Mutating a minibinder against a polyketide cyclase

The target was a polyketide cyclase from Neomicrococcus.

Target sequence: MADVWEVISTPELLPEWNPAVSKLERQDKSKRRLVPGDRLDFVPQPPIMGSIHSATAPPAVVTEFRLERVFEWRQPQPGGGMTVRWDFEAVAAGTQVTQTVTLTGLGAKVFAETNGKPFAANFERNARMIPGLEDQARAYRQ

Starting binder sequence: MKIYKKATLIISKDGYIFKYFTIEIDDDEGTFKHTWIDIIDDEELAFNLLKEAKEDGAEVEIEEVN

Structure prediction before any mutation:
Amino acid sequence: MADVWEVISTPELLPEWNPAVSKLERQDKSKRRLVPGDRLDFVPQPPIMGSIHSATAPPAVVTEFRLERVFEWRQPQPGGGMTVRWDFEAVAAGTQVTQTVTLTGLGAKVFAETNGKPFAANFERNARMIPGLEDQARAYRQ
Amino acid sequence: MKIYKKATLIISKDGYIFKYFTIEIDDDEGTFKHTWIDIIDDEELAFNLLKEAKEDGAEVEIEEVN
Repeated sequence: MADVWEVISTPELLPEWNPAVSKLERQDKSKRRLVPGDRLDFVPQPPIMGSIHSATAPPAVVTEFRLERVFEWRQPQPGGGMTVRWDFEAVAAGTQVTQTVTLTGLGAKVFAETNGKPFAANFERNARMIPGLEDQARAYRQ
Repeated sequence: MKIYKKATLIISKDGYIFKYFTIEIDDDEGTFKHTWIDIIDDEELAFNLLKEAKEDGAEVEIEEVN
């Protein structure tokens, strides 16, 4: 599970395993470890439209970062925003990884009702690529 | 409020993978939640996770991979 954390907590790798995202990059390229307040440039792929937003949207902000436990960021959007949170938890069966995406504001309800299942199915398929990216994550941090 | 829940147990030669996906939609908020546990060695624990999800009202699925 440390391997999965390394990939997930490296925002620049998000497009490699999630085709709904074109870019998630730290603005300060010299940063090796993220902290709350750090800014990320988030650009979704064009096929995902609506309240999850265009390349002109403001930067996302890291809201929580606890090594191997939590990575959360939020992008403001009209009337609300999008928050993406990752939780890592030890449970009896192993390590539980949870992604929580919360959308608020204009059109969030309609987008979630229309795109939730396809978005989840695509994520599940793409999450299988995460173990193959651990070497890239380590190299990126060097 | 609209809720959708689905759990999938993946059976492979390396062990079990449990996935649980939910969608919750309120008046002004939509939440997608995707949980997984990878790899589970204990068959009884793995199937119990799927049973608990079914009791929680989730649609359940078993997938076998080579």

All structures and binding outcomes described here were predicted by computation, and none was measured.

1. Due to I25W and T31H, the predicted interaction was undermined relative to the starting design, which served as the first template. In binder strand 2, I25 had rested against target K109, A112 and E113, and tryptophan exchanged E113 for A108. In strand 3, H31 made a hydrogen bond to target T102, which threonine had only grazed. Meanwhile binder E29 lost contact with T102, and binder E63 lost its salt bridge to target R128. These losses may have outweighed the new bond, and the pair was dropped.

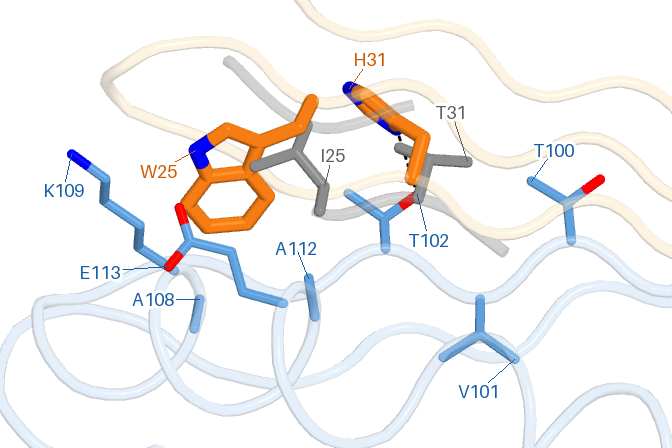
Binder mutations I25W and T31H near target T102, A108, K109, A112 and E113, with old side chains in gray, new ones in orange and target residues in blue. In every panel, a dashed line is a polar contact in that particular model; the description keeps to bonds found in a majority of the models.

2. If tested, the D28S and K33Y candidate would be expected to come out far behind the template. Binder loop residue D28 had made only glancing contact with target L103 to G105, while binder K33 had leaned on target T98. The candidate could not be placed reliably on the target, so no new contacts were available to explain the result. Neither mutation was kept.

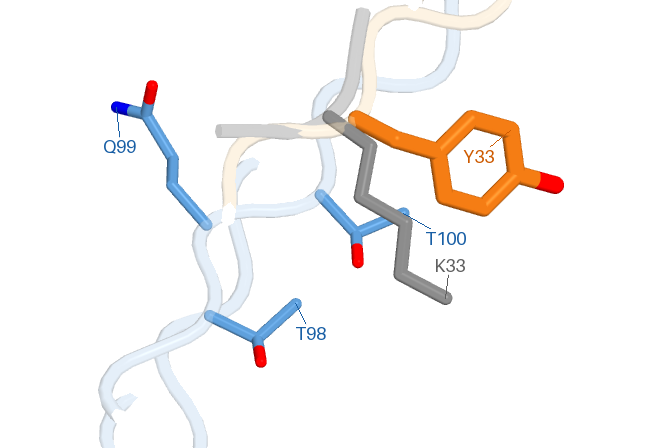
Binder mutation K33Y beside target T98, Q99 and T100.

3. The K19S variant was predicted to bind more strongly. In binder strand 2, K19 had touched target E124 and hydrogen-bonded to its backbone, but it had also held a positive charge near target R128. Serine hardly reached E124, and binder F21 gained contact with target F119. Relief of charge repulsion was plausibly worth more than the lost hydrogen bond. This candidate became the template.

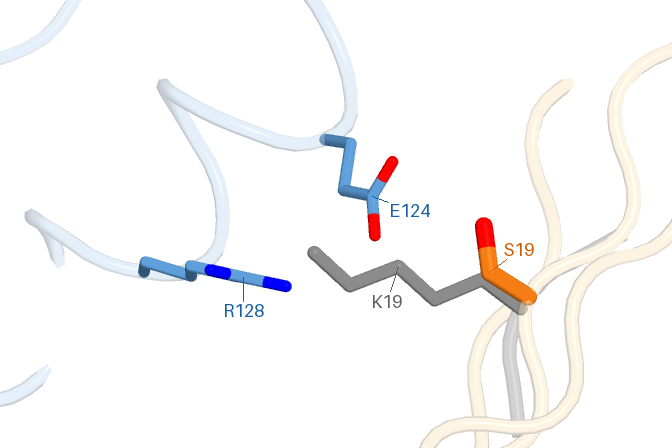
Binder mutation K19S with target E124 and R128.

4. H34T was unfavorable for predicted binding and was not retained. At this position in binder strand 3, both histidine and threonine made a backbone hydrogen bond with target Q99 and touched target F123. The contacts therefore did not explain the loss, although a small branched side chain may cover a phenyl ring less well than histidine does.

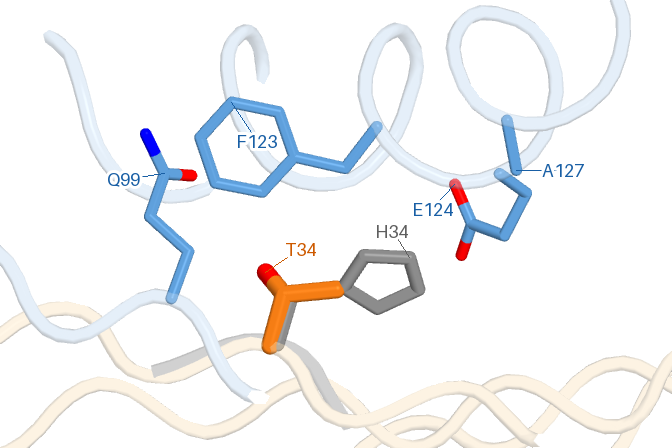
Binder mutation H34T with target Q99, F123, E124 and A127.

5. The computed outcome for W36M, compared with the template, was a loss. In binder strand 3, W36 had lain against target V97 and A127. Methionine preserved the backbone hydrogen bond to V97 and the contact with A127, but no longer packed against V97. A flexible chain probably filled this hydrophobic site less well than the broad indole ring, and W36 stayed.

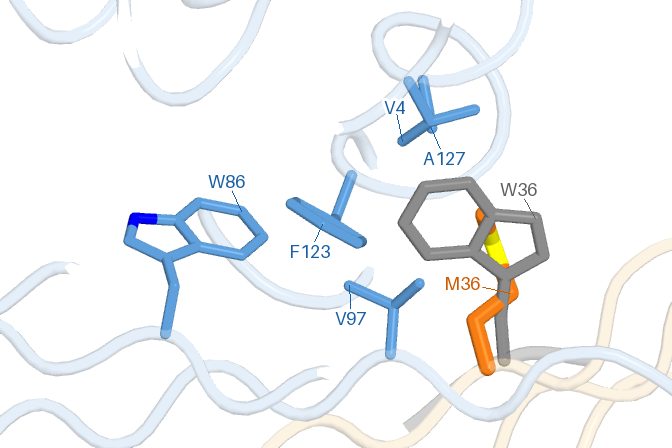
Binder mutation W36M among target V4, W86, V97, F123 and A127.

6. With Y4F and G30Y, the modelled interaction was essentially undisturbed. Binder position 4, in strand 1, touched target K117 with or without its hydroxyl. In strand 3, Y30 kept glycine's backbone bond to target L103 and reached target A108, K109 and A112, but binder I25 lost its hold on K109 and A112. One side chain seemed largely to have taken over another's surface. The template was unchanged.

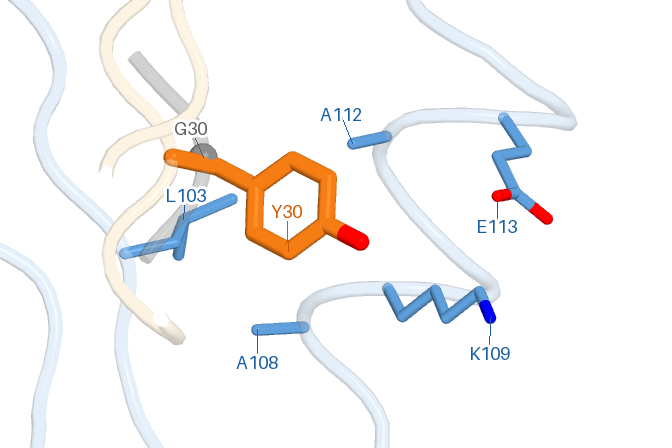
Binder mutation G30Y near target L103, A108, K109, A112 and E113.

7. In a test, the E29A and G30A candidate would be expected to finish ahead of the template. At the start of binder strand 3, A29 gave up glutamate's packing against target T102 and T104, while A30 kept the backbone bond to target L103. Binder D27 gained a salt bridge to target K109, binder D28 a backbone bond to target G105, and binder W36 a contact with target W86, though binder F21 left target F119. Replacing glycine may have steadied the backbone, but neither mutation was tried alone. Both entered the template.

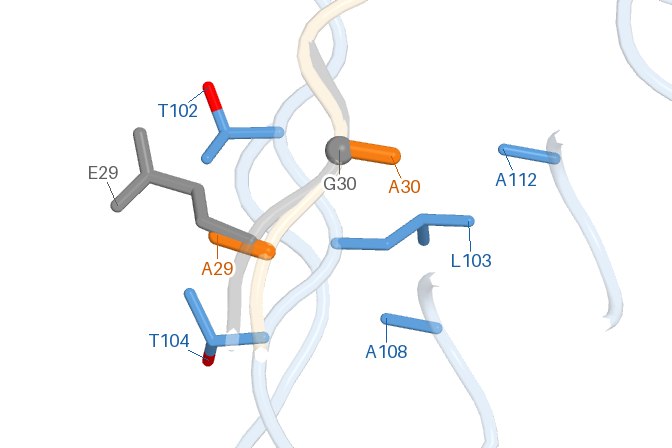
Binder mutations E29A and G30A with target T102, L103, T104, A108 and A112.

8. The H34T variant of this new template was predicted to bind less strongly. Binder H34 had by now come to touch target E124 as well as F123. Threonine held on to F123 and the backbone bond with target Q99 but missed E124, and binder F21 and F32 both lost contact with F123. Histidine's longer reach appeared to suit this helical surface, and it was retained.

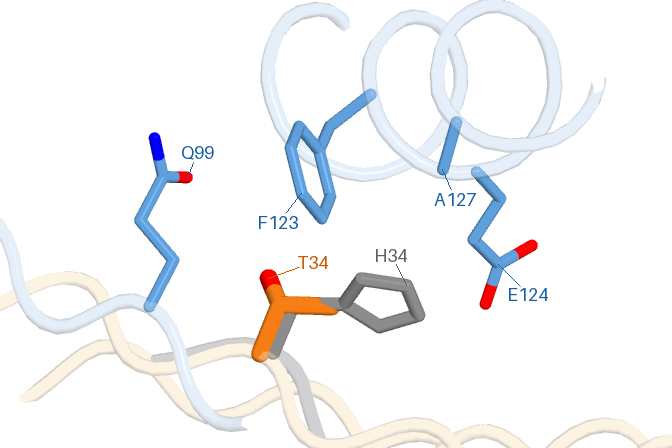
Binder mutation H34T beside target Q99, F123, E124 and A127.

9. H34T combined with W36F was unfavorable for modelled binding. Binder T34 again fell short of target E124, while binder F36 kept target V97 and A127 and traded target W86 for F123. Both backbone hydrogen bonds survived, which suggested that the cost lay in side-chain packing. The share due to each mutation could not be separated, and both were discarded.

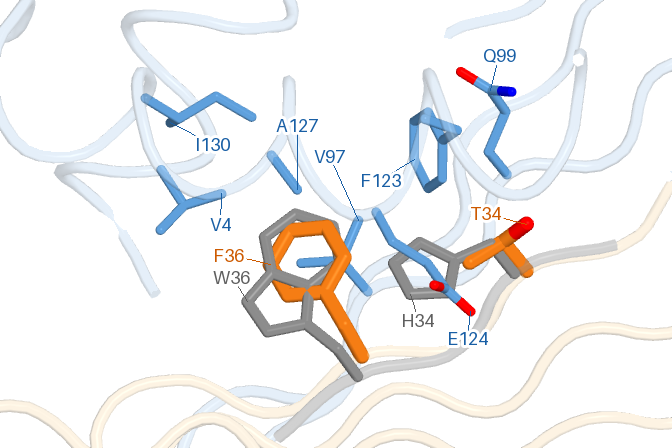
Binder mutations H34T and W36F with target V97, Q99, F123, E124 and A127.

10. Against the template, the predicted outcome for D28E and F32P was a wash. Binder E28 lacked aspartate's backbone bond to target G105. In strand 3, P32 gave up phenylalanine's contacts with target L103, A112 and G116 but still met F111, F119 and F123. It also kept a backbone bond with target V101, which proline can make only as an acceptor. Binder I23 and I25 gained contact with target F111, perhaps compensating. The pair was not adopted.

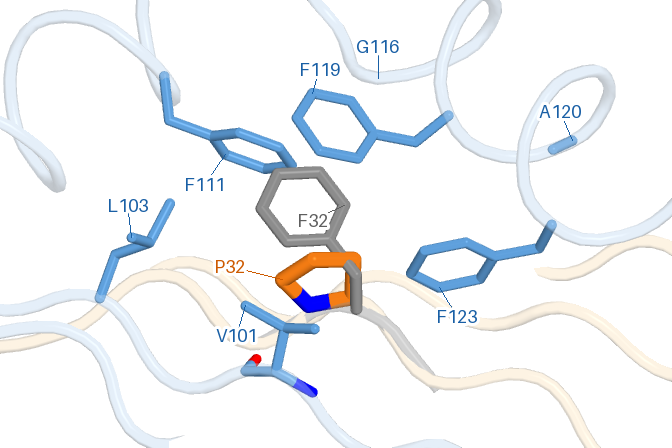
Binder mutation F32P among target V101, L103, F111, G116, F119 and F123.

11. Due to W36F alone, the computed interaction was weakened. The smaller ring stayed on target V97 and reached target F123, but lost tryptophan's contacts with target W86 and A127. Binder F21 and F32 also lost F123. Taken with the methionine result, this implied that the site favored the size and shape of tryptophan, beyond simple hydrophobic or aromatic character. The template kept W36.

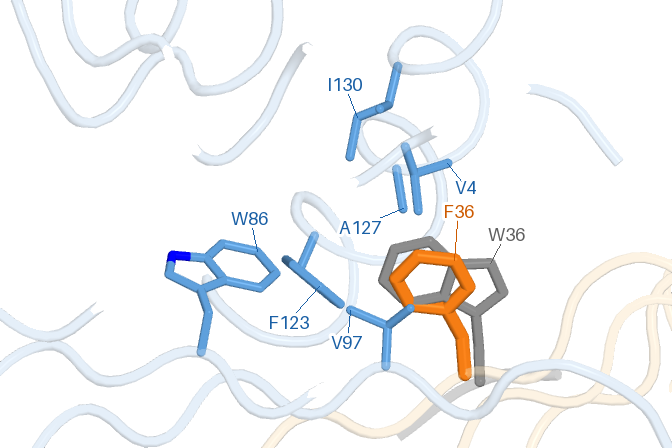
Binder mutation W36F among target V4, W86, V97, F123, A127 and I130.

12. If tested, the F21Q and D38P candidate would be expected to outperform the template. In binder strand 2, F21 had rested on target A120 and F123, whereas glutamine hydrogen-bonded to the A120 backbone. In the loop after strand 3, D38 had only brushed target T95, whereas proline settled against target M1 and V97. Binder W36 added target V4 and I130. The new bond and nonpolar packing apparently outweighed lost polar links to target T98, G105 and K109, though neither mutation could be credited alone. Both were carried forward.

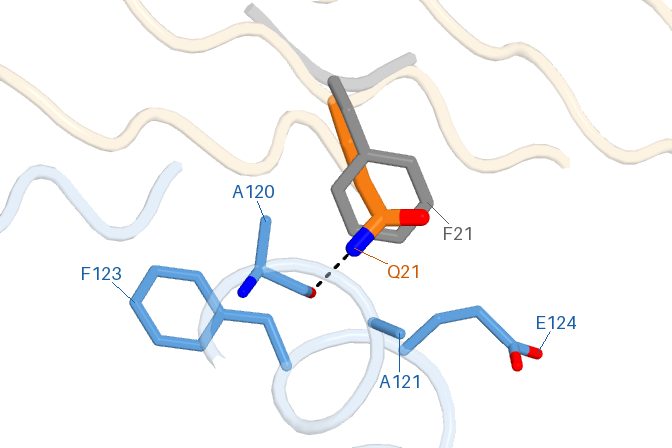
Binder mutation F21Q with target A120, A121, F123 and E124.

13. The variant with P38K and E63Q was predicted to bind more weakly. Lysine gave up proline's packing on target M1 and V97, and binder W36 lost target I130. In binder strand 4, neutral Q63 could not maintain glutamate's salt bridge to target R128. Either change could have been responsible, and new salt bridges from binder K2 and D27 to target E113 and K109 did not rescue the candidate. The template stood.

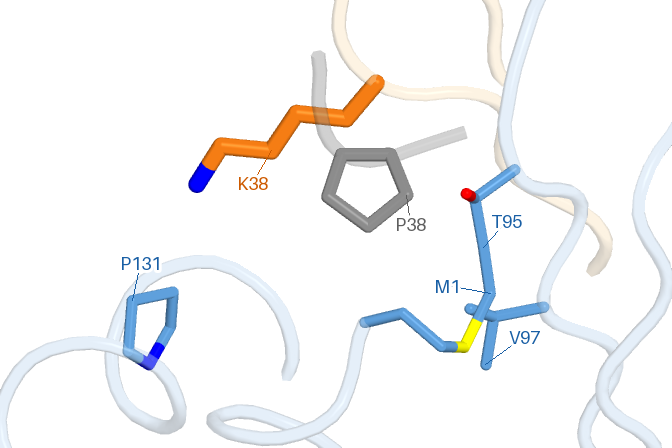
Binder mutation P38K near target M1, T95, V97 and P131.

14. I10R was roughly neutral for predicted binding. In binder strand 1, I10 had scarcely reached target E124 and R128. The longer arginine lay against R128 but brought like charges together, and binder F32 lost contact with target F123. Gains and costs may have cancelled, and the mutation was left out.

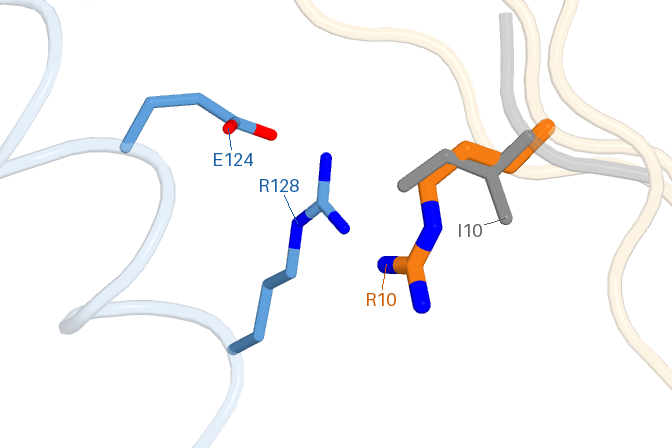
Binder mutation I10R with target E124 and R128.

15. The computed outcome for W36F and E63I, relative to the template, was a loss. Binder F36 kept target V97, A127 and I130 and gained W86, but lost V4 and P131, while nearby binder P38 came away from target M1 and V97. Binder I63 could form no salt bridge with target R128. W36F had already been unfavorable alone in an earlier template, so the cost of removing that bridge remained uncertain. Neither mutation was kept.

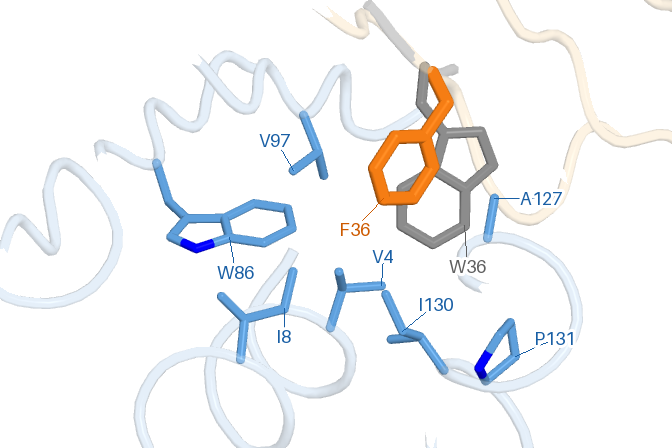
Binder mutation W36F among target V4, W86, V97, A127, I130 and P131.

16. With I25V, the predicted interaction was about as strong as before. The shorter side chain kept target K109 but no longer reached A112 or E113. Binder D28 regained its backbone bond to target G105, and binder A30 touched target A108, possibly making up the difference. The template retained I25.

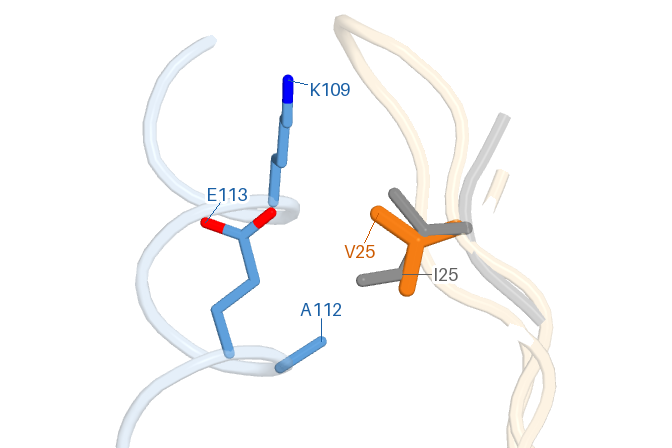
Binder mutation I25V beside target K109, A112 and E113.

The best design overall was candidate 12, which carried K19S, F21Q, E29A, G30A and D38P. It was predicted to bind far better than the starting design, and its interface was modelled with confidence.

Final binder sequence: MKIYKKATLIISKDGYIFSYQTIEIDDDAATFKHTWIPIIDDEELAFNLLKEAKEDGAEVEIEEVN

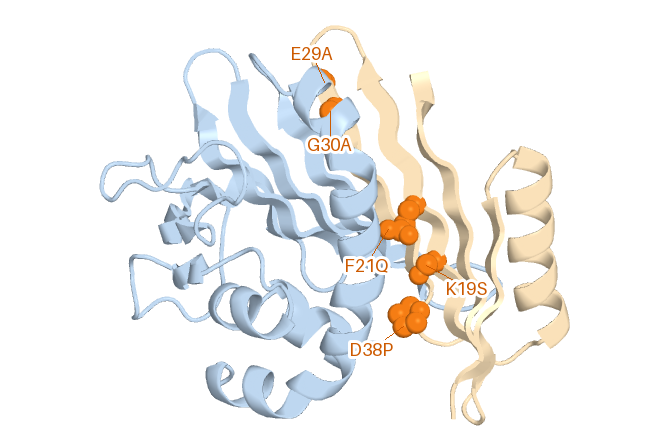
The final complex, with the target in pale blue, the binder in pale orange and side chains that differ from the start as orange spheres.

The predictions favored a binder whose strand 3 paired with a target strand, through backbone hydrogen bonds from binder positions 30, 32, 34 and 36 to target L103, V101, Q99 and V97. The clearest side-chain preferences were tryptophan at 36, among target V4, V97, A127, I130 and P131, and histidine at 34, against target F123 and E124. Nonpolar side chains at binder positions 23, 25 and 32 covered the neighboring helical surface, with some latitude: valine was tolerated at 25, as was proline at 32 alongside D28E.

Around this core, the predictions favored a small, uncharged serine at binder position 19, alanines together at 29 and 30, and a hydrogen-bonding glutamine at 21 together with proline at 38. Glutamate at 63, opposite target R128, appeared worth keeping, although it was never changed alone. They argued against lysine at binder position 19, threonine at 34, and methionine or phenylalanine at 36. They also disfavored I25W with T31H, P38K with E63Q and, most strongly, D28S with K33Y.